Interviewer: An arginine stands out amid the leucines and valines on the strands of our target, a bacterial mannose-6-phosphate isomerase. The target's sequence is: MTINTELEIGHRPWGRYEVLSVKEGYKVKRIIVVPKGKLSLQLHQYRSEHWVVVAGEAAVTNGEETLILTVNQSTYIPKQTKHRLENTTDHELVIIEVQLGSYLGEDDIVRYEDVYDRIGQNN

The starting design, an 87-residue minibinder, is: GEEEEEEEEEALEAAAAAAAAFMEEMRERRRRYYRYLDQNNKNHHHGNNGGKLERVYEELETLEAAEQAAEAIIENVERQRRRRRHG

Computed backbone of the complex, before any changes:
């Protein structure tokens, strides 16, 4: 019996993501954020997202709302909504992100605030 | 209006369907890993299996967390659908 354990992994200054599934109409990523890691404030034009915390604690900007989410808590991010994921703790943050939409390419992103100086970039 | 309500219901249905499909995919992957572990336990291995087994356990933890997340999404969508039907 052969087991394939290779995952598509994207490395970022805040941590990494692992692509768990890619299907027509949805893509699922596991997102791992290092202690004090902070993703860009960003928007996607063609997709919505569901975030579920599976380890740690997430500080979330979702439109005009700010939320603190812990394990098993989730949030829905509509299309064209500014959002940010931040780990304000000293422990690793892990979420599952389910993307839904007509276009799920990684270039569907507009960044507004990026502590790692990537504003205006499509990745 | 009536068109906006229909679009929201369709979006909720799509989200539930995607989460359910993803959850079943994760369950199937976990079943394959469990079969692999069962075969290795019965065969009593030597050599390089230690590294593969550790990666399998790490992958199982990842898949279990992903399945639990999918269940949370389904539960949340169903709560929203119940609210819409009742009020």
């Amino acid at each position: 019996m052969t087991i394939n354990t290779e995952l598509e992994i994207g490395h970022r200054p805040w941590g990494r993501y692992e692509v768990l599934s890619v299907k027509e109409g949805y893509k699922v990523k596991r997102i791992i954020v290092v202690p004090k890691g902070k993703l860009s404030l960003q928007l996607h034009q063609y997709r919505s997202e569901h975030w579920v915390v599976v380890a740690g604690e997430a500080a979330v900007t979702n439109g005009e709302e700010t939320l603190i989410l812990t394990v098993n808590q989730s949030t829905y991010i509509p299309k064209q909504t500014k959002h940010r994921l931040e780990n304000t703790t000293d422990h690793e943050l892990v979420i599952i992100e389910v993307q839904l939409g007509s276009y799920l390419g990684e270039d569907d992103i507009v960044r507004y605030e990026d502590v790692y100086d990537r504003i205006g970039q499509n990745n | 209006g009536e068109e906006e309500e229909e679009e929201e219901e369709e979006a909720l249905e799509a989200a539930a369907a995607a989460a359910a499909a993803f959850m079943e995919e994760m369950r199937e992957r976990r079943r394959r890993y469990y079969r692999y572990l069962d075969q290795n336990n019965k065969n009593h291995h030597h050599g390089n299996n230690g590294g593969k087994l550790e990666r399998v356990y790490e992958e199982l933890e990842t898949l279990e967390a992903a399945e639990q997340a999918a269940e949370a999404i389904i539960e949340n969508v169903e709560r929203q659908r119940r609210r819409r039907r009742h009020g």

How should we read its mutants?

Designer: As likely but unverified: structures and outcomes alike are computed, not measured. Each mutant is made from the best design so far and compared with it, and only improvements are carried forward.

Interviewer: A66P, in the binder's second helix: keep or toss, binding-wise?

Designer: The starting design has no reliable placement on the target, so A66 has no known partners. Either; predicted binding is about the same, and alanine stays. Proline tends to disrupt helices, but this mutant also lacks a settled pose, so contacts explain nothing here.

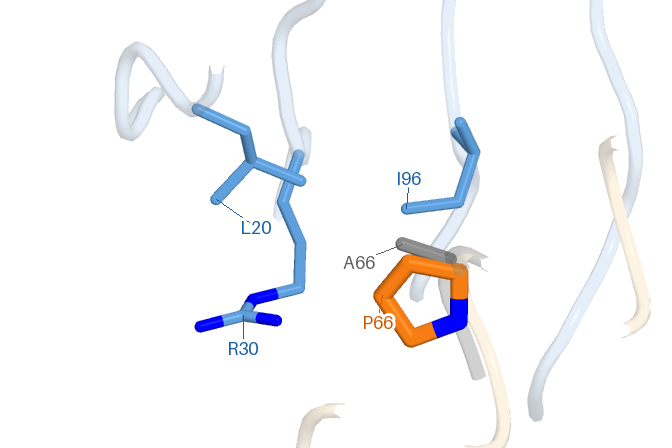
A66P is shown with the old side chain gray, the new one orange, and target residues L20, R30 and I96 blue. Here and below, any dashes link polar atoms that lie close in one sampled model; the text follows the consensus of the predictions, so the two can differ.

Interviewer: Is R29F, in the first helix, bad news for binding?

Designer: R29 likewise has no dependable contacts. Yes, it is predicted to be bad news. The mutant still has no clear placement, which leaves the reason open.

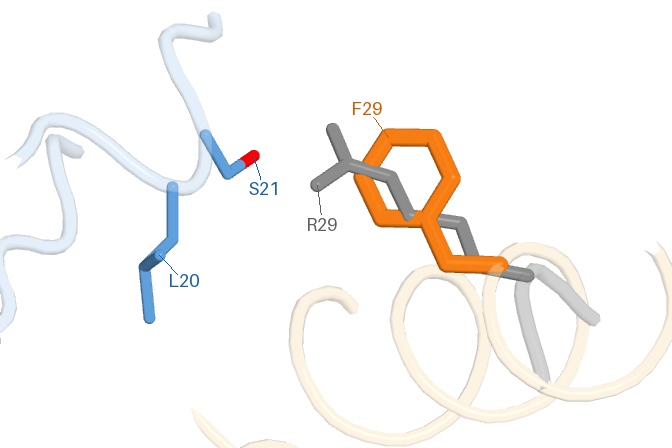
R29F is shown with target residues L20 and S21.

Interviewer: Comment on whether F22Y, also in the first helix, favours or disfavours binding.

Designer: F22's partners are equally uncertain. The mutation disfavours predicted binding. It adds only a hydroxyl, but without a trustworthy pose I cannot say what that group meets.

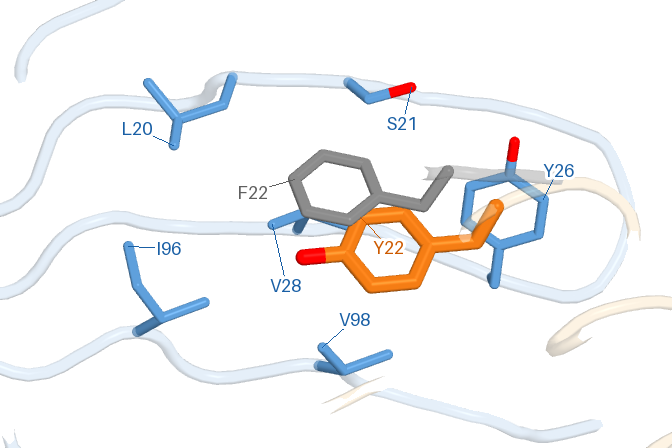
F22Y appears with target residues including Y26, V28 and V98.

Interviewer: If we make A65Q, in the second helix, do we lose affinity?

Designer: A65 has no contacts I can assign. No, we gain predicted affinity, and this becomes the best design so far. The binder now has a credible pose, with Q65 hydrogen bonding to that target arginine, R30, and resting against target V54. Glutamine's reach and its ability to accept a hydrogen bond probably help locate the helix.

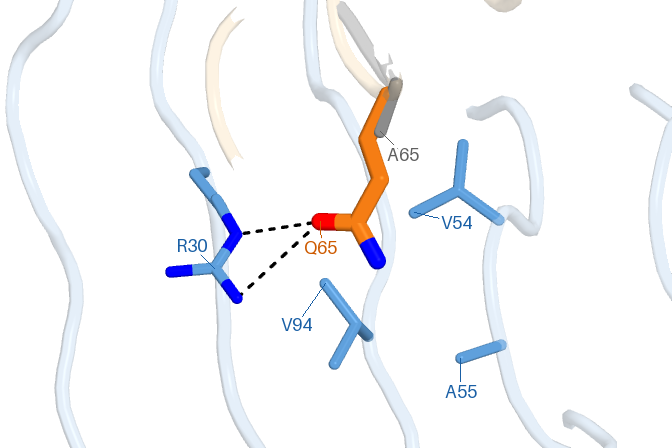
A65Q is shown with target residues R30, V54, A55 and V94.

Interviewer: M26F, in the first helix: keep or toss?

Designer: M26 only grazes target L20. Keep; predicted binding improves greatly, making this the best design so far. F26 lies against target L20, S21 and V28, where a broad, rigid ring probably covers the nonpolar surface better than flexible methionine. Other contacts shift too: binder F22 leaves target L20 and S21 and gains V98, while binder E8 and A11 reach target Y76.

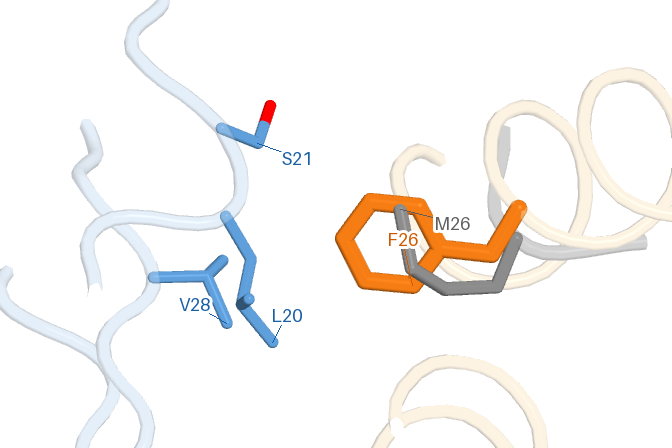
M26F appears with target residues L20, S21 and V28.

Interviewer: Is F22I bad news for the binder?

Designer: F22 now nestles against target Y26, V28 and V98. Yes, the prediction is weaker binding. Isoleucine meets the same residues, but its branched shape may fit them less well than a flat ring. Among other shifts, binder E25 gains a hydrogen bond to target Y26, binder R55 loses one to target T5, and binder E8 leaves target Y76.

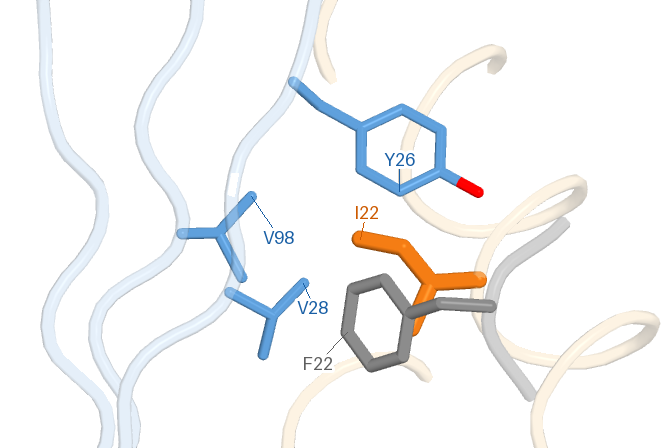
F22I is shown with target residues Y26, V28 and V98.

Interviewer: Does E25I, in the first helix, favour or disfavour binding?

Designer: E25 makes a hydrogen bond to target S21 and a salt bridge with target K23. The mutation strongly disfavours predicted binding. The binder no longer has a reliable pose. Isoleucine can make neither polar interaction, which suggests they help hold the helix in place.

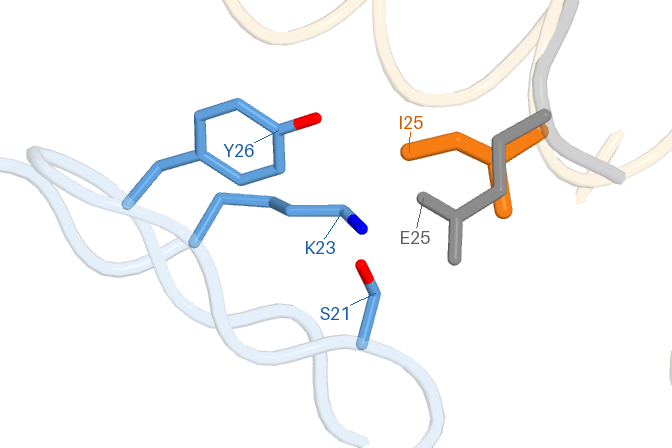
E25I is laid onto the earlier design's pose, with target residues S21, K23 and Y26.

Interviewer: If we make A72S, in the second helix, does affinity fall?

Designer: A72 just brushes target V52 and N72. No, predicted affinity holds, and alanine stays. Serine hydrogen bonds to the backbone of target N72, and binder N76 gains a bond to target S74. These may only repay the cost of taking polar groups out of water.

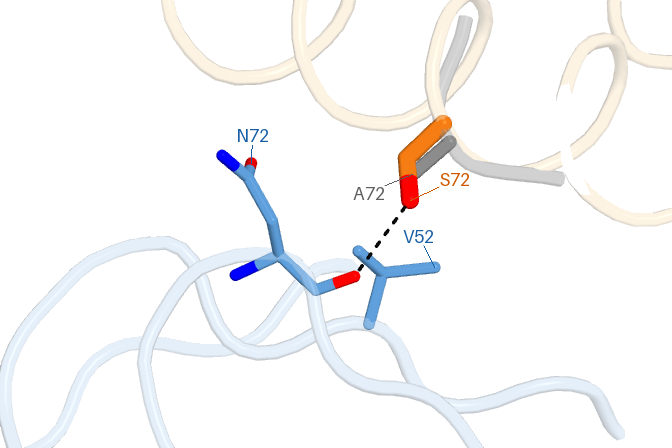
A72S appears with target residues V52 and N72.

Interviewer: Y36F, in the first helix: keep or toss?

Designer: Y36 leans on target I3. Either; modelled binding is essentially unaffected, so tyrosine remains. Phenylalanine touches target M1 as well as I3. The hydroxyl appears dispensable beside these nonpolar side chains.

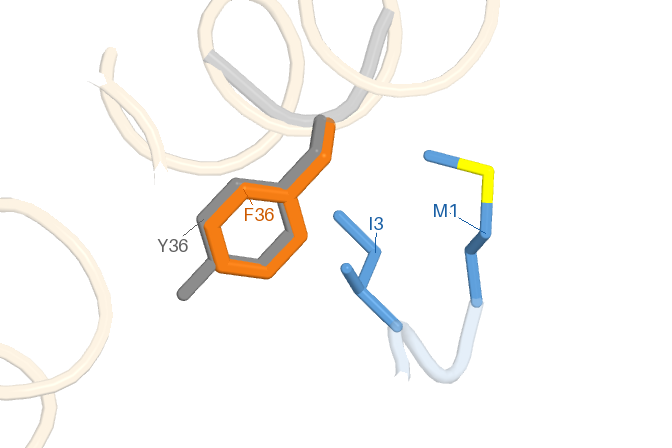
Y36F is shown with target residues M1 and I3.

Interviewer: Does A15T, in the same helix, spell bad news?

Designer: A15 is only in glancing contact with target H50 and L100. No, the prediction is neither good nor bad, and we retain alanine. Threonine sits more fully against both, so there seems to be room, though its poorer helix preference may offset the contact.

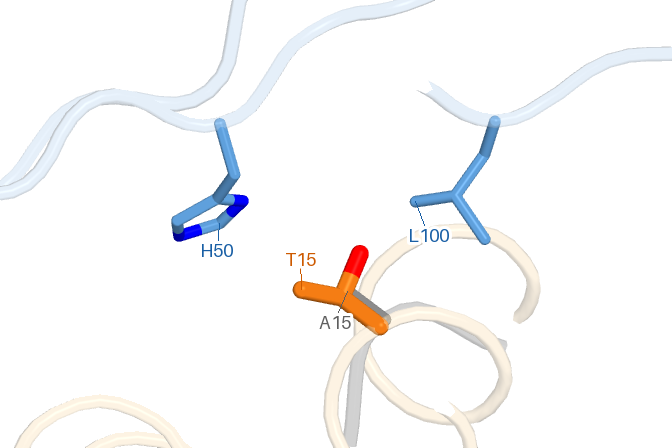
A15T appears with target residues H50 and L100.

Interviewer: Comment on whether A11M, a turn earlier, favours binding.

Designer: A11 rests on target Y76. The mutation is predicted to disfavour binding. Methionine keeps that contact and reaches target L100, but binder E8 loses target Y76. The longer side chain may keep this end of the helix from lying close.

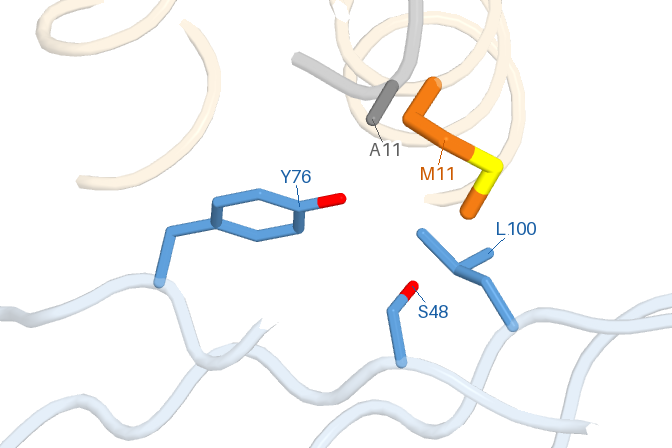
A11M is shown with target residues S48, Y76 and L100.

Interviewer: With E59L, in the second helix, do we lose affinity?

Designer: E59 lies against target L7. No, computed affinity rises, and this becomes the best design so far. Leucine contacts both target T5 and L7, while binder R55 trades a hydrogen bond to T5 for packing against it. A nonpolar side chain probably suits the target's leucine better than a charged one.

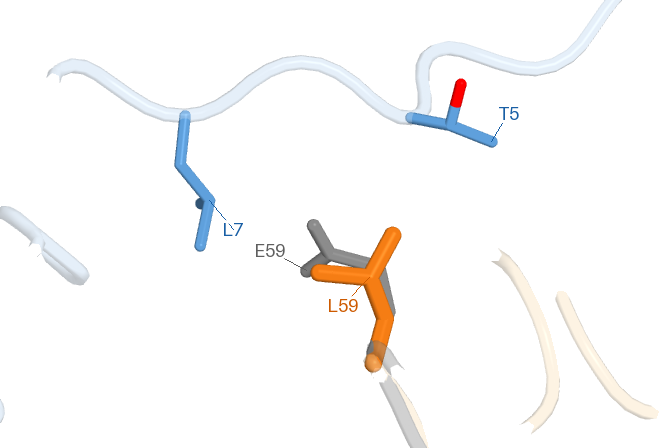
E59L appears with target residues T5 and L7.

Interviewer: A18F, in the first helix: keep or toss?

Designer: A18 sits against target Y26. Toss; predicted binding worsens. The ring touches target Y26 and L100, binder E25 gains a hydrogen bond to Y26, and binder I73 reaches target H50, while binder A21 loses Y26. The bulk may force a less favourable seating, despite the added contacts.

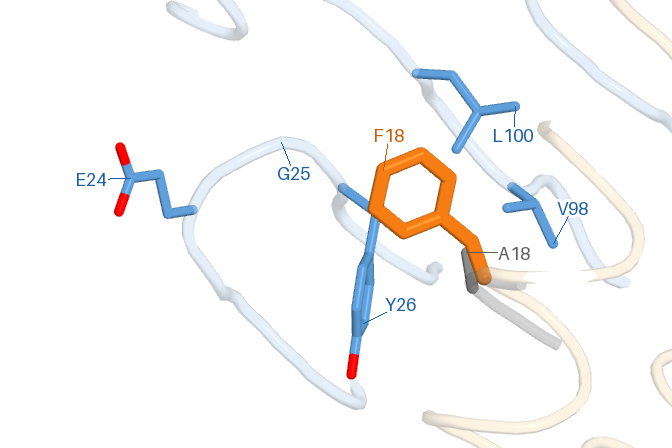
A18F is shown with target residues including Y26, V98 and L100.

Interviewer: Is E58Y, in the second helix, bad news?

Designer: E58 has no consistent partner on the target. No, it is neither good nor bad for predicted binding, so glutamate stays. Tyrosine lies against target L7 and E18 and hydrogen bonds to target R16, E18 and R30. The contacts don't explain why all this brings no gain.

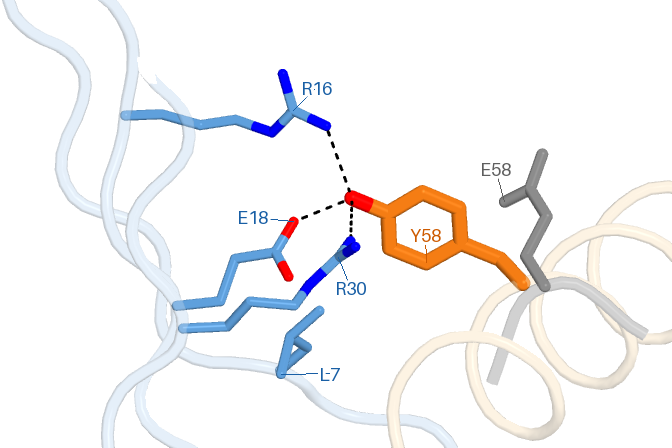
E58Y appears with target residues L7, R16, E18 and R30.

Interviewer: Does F22L favour or disfavour binding?

Designer: F22 still sits against target Y26, V28 and V98. The mutation disfavours modelled binding. Leucine retains those partners, but despite some gains elsewhere, binder E8 and A11 lose target Y76, and binder Q68 loses its hydrogen bond to target N72. With isoleucine also worse, and tyrosine worse in the starting design, the position seems to prefer a wholly nonpolar aromatic ring.

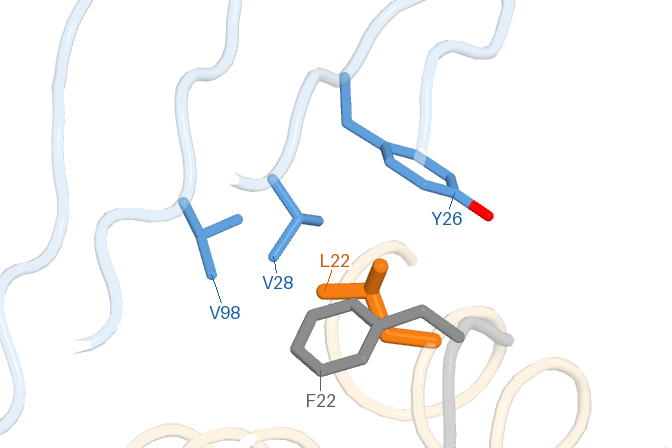
F22L is shown with target residues Y26, V28 and V98.

Interviewer: If we make K52L, in the second helix, do we lose affinity?

Designer: K52 touches target T5. No, expected affinity is kept, and lysine stays. Leucine adds target I3, and binder R32 gains a hydrogen bond to the backbone of target T2. The very end of the target chain may be too mobile to reward extra contact.

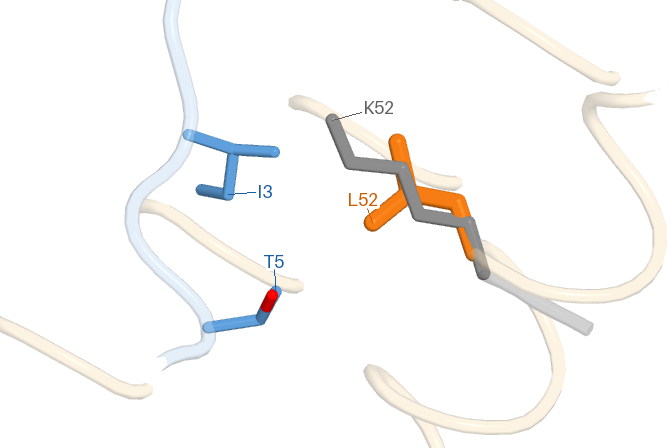
K52L appears with target residues I3 and T5.

Interviewer: A18V: keep or toss?

Designer: A18 still rests on target Y26. Either; predicted binding hardly changes, so alanine remains. Like phenylalanine, valine adds target L100 and costs binder A21 its contact with target Y26. Those shared changes cannot explain the different outcomes, which points to size as the likelier limit.

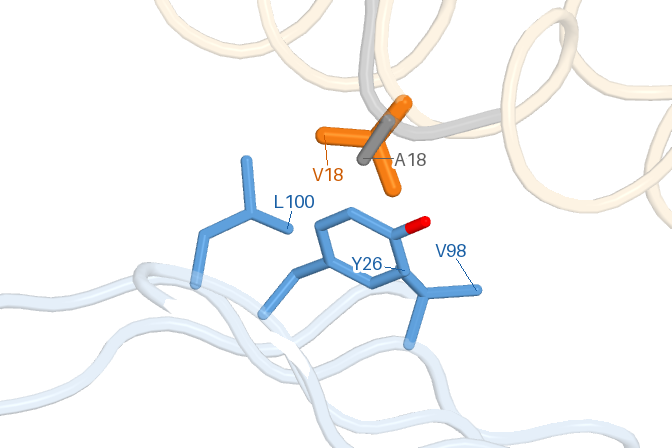
A18V is shown with target residues Y26, V98 and L100.

Interviewer: Which design is best overall?

Designer: The one carrying A65Q, M26F and E59L. It has a confidently modelled interface and is predicted to bind far better than the start. Its sequence is: GEEEEEEEEEALEAAAAAAAAFMEEFRERRRRYYRYLDQNNKNHHHGNNGGKLERVYELLETLEQAEQAAEAIIENVERQRRRRRHG

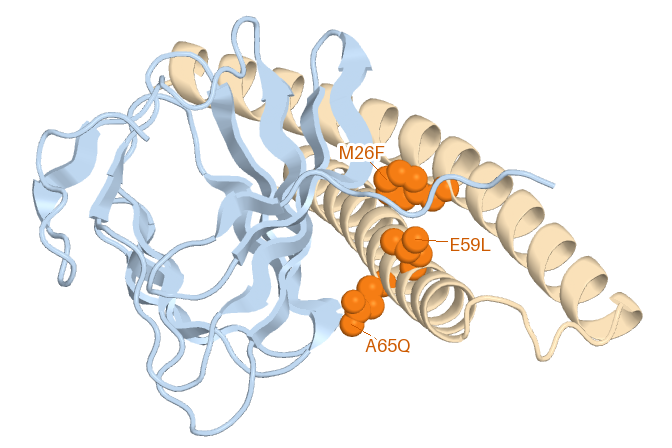
The whole final complex is shown with the target pale blue, the binder pale orange, and the side chains changed by A65Q, M26F and E59L as orange spheres.

Interviewer: What does this target want from a binder?

Designer: The predictions favour a nonpolar centre with well-placed polar anchors. On the first helix, that means phenylalanines at binder positions 22 and 26, covering target L20, Y26, V28 and V98, with glutamate at 25 near target S21 and K23. On the second, it means glutamine at 65 to hydrogen bond with target R30, and leucine at 59 against target T5 and L7.

They also favour small side chains at binder positions 11 and 18, facing target Y76 and Y26. Avoid bulk there, replacing the phenylalanine at 22, or making 25 nonpolar. Extra contacts from binder positions 15, 36, 52, 58 and 72 are tolerated, but bring no predicted gain.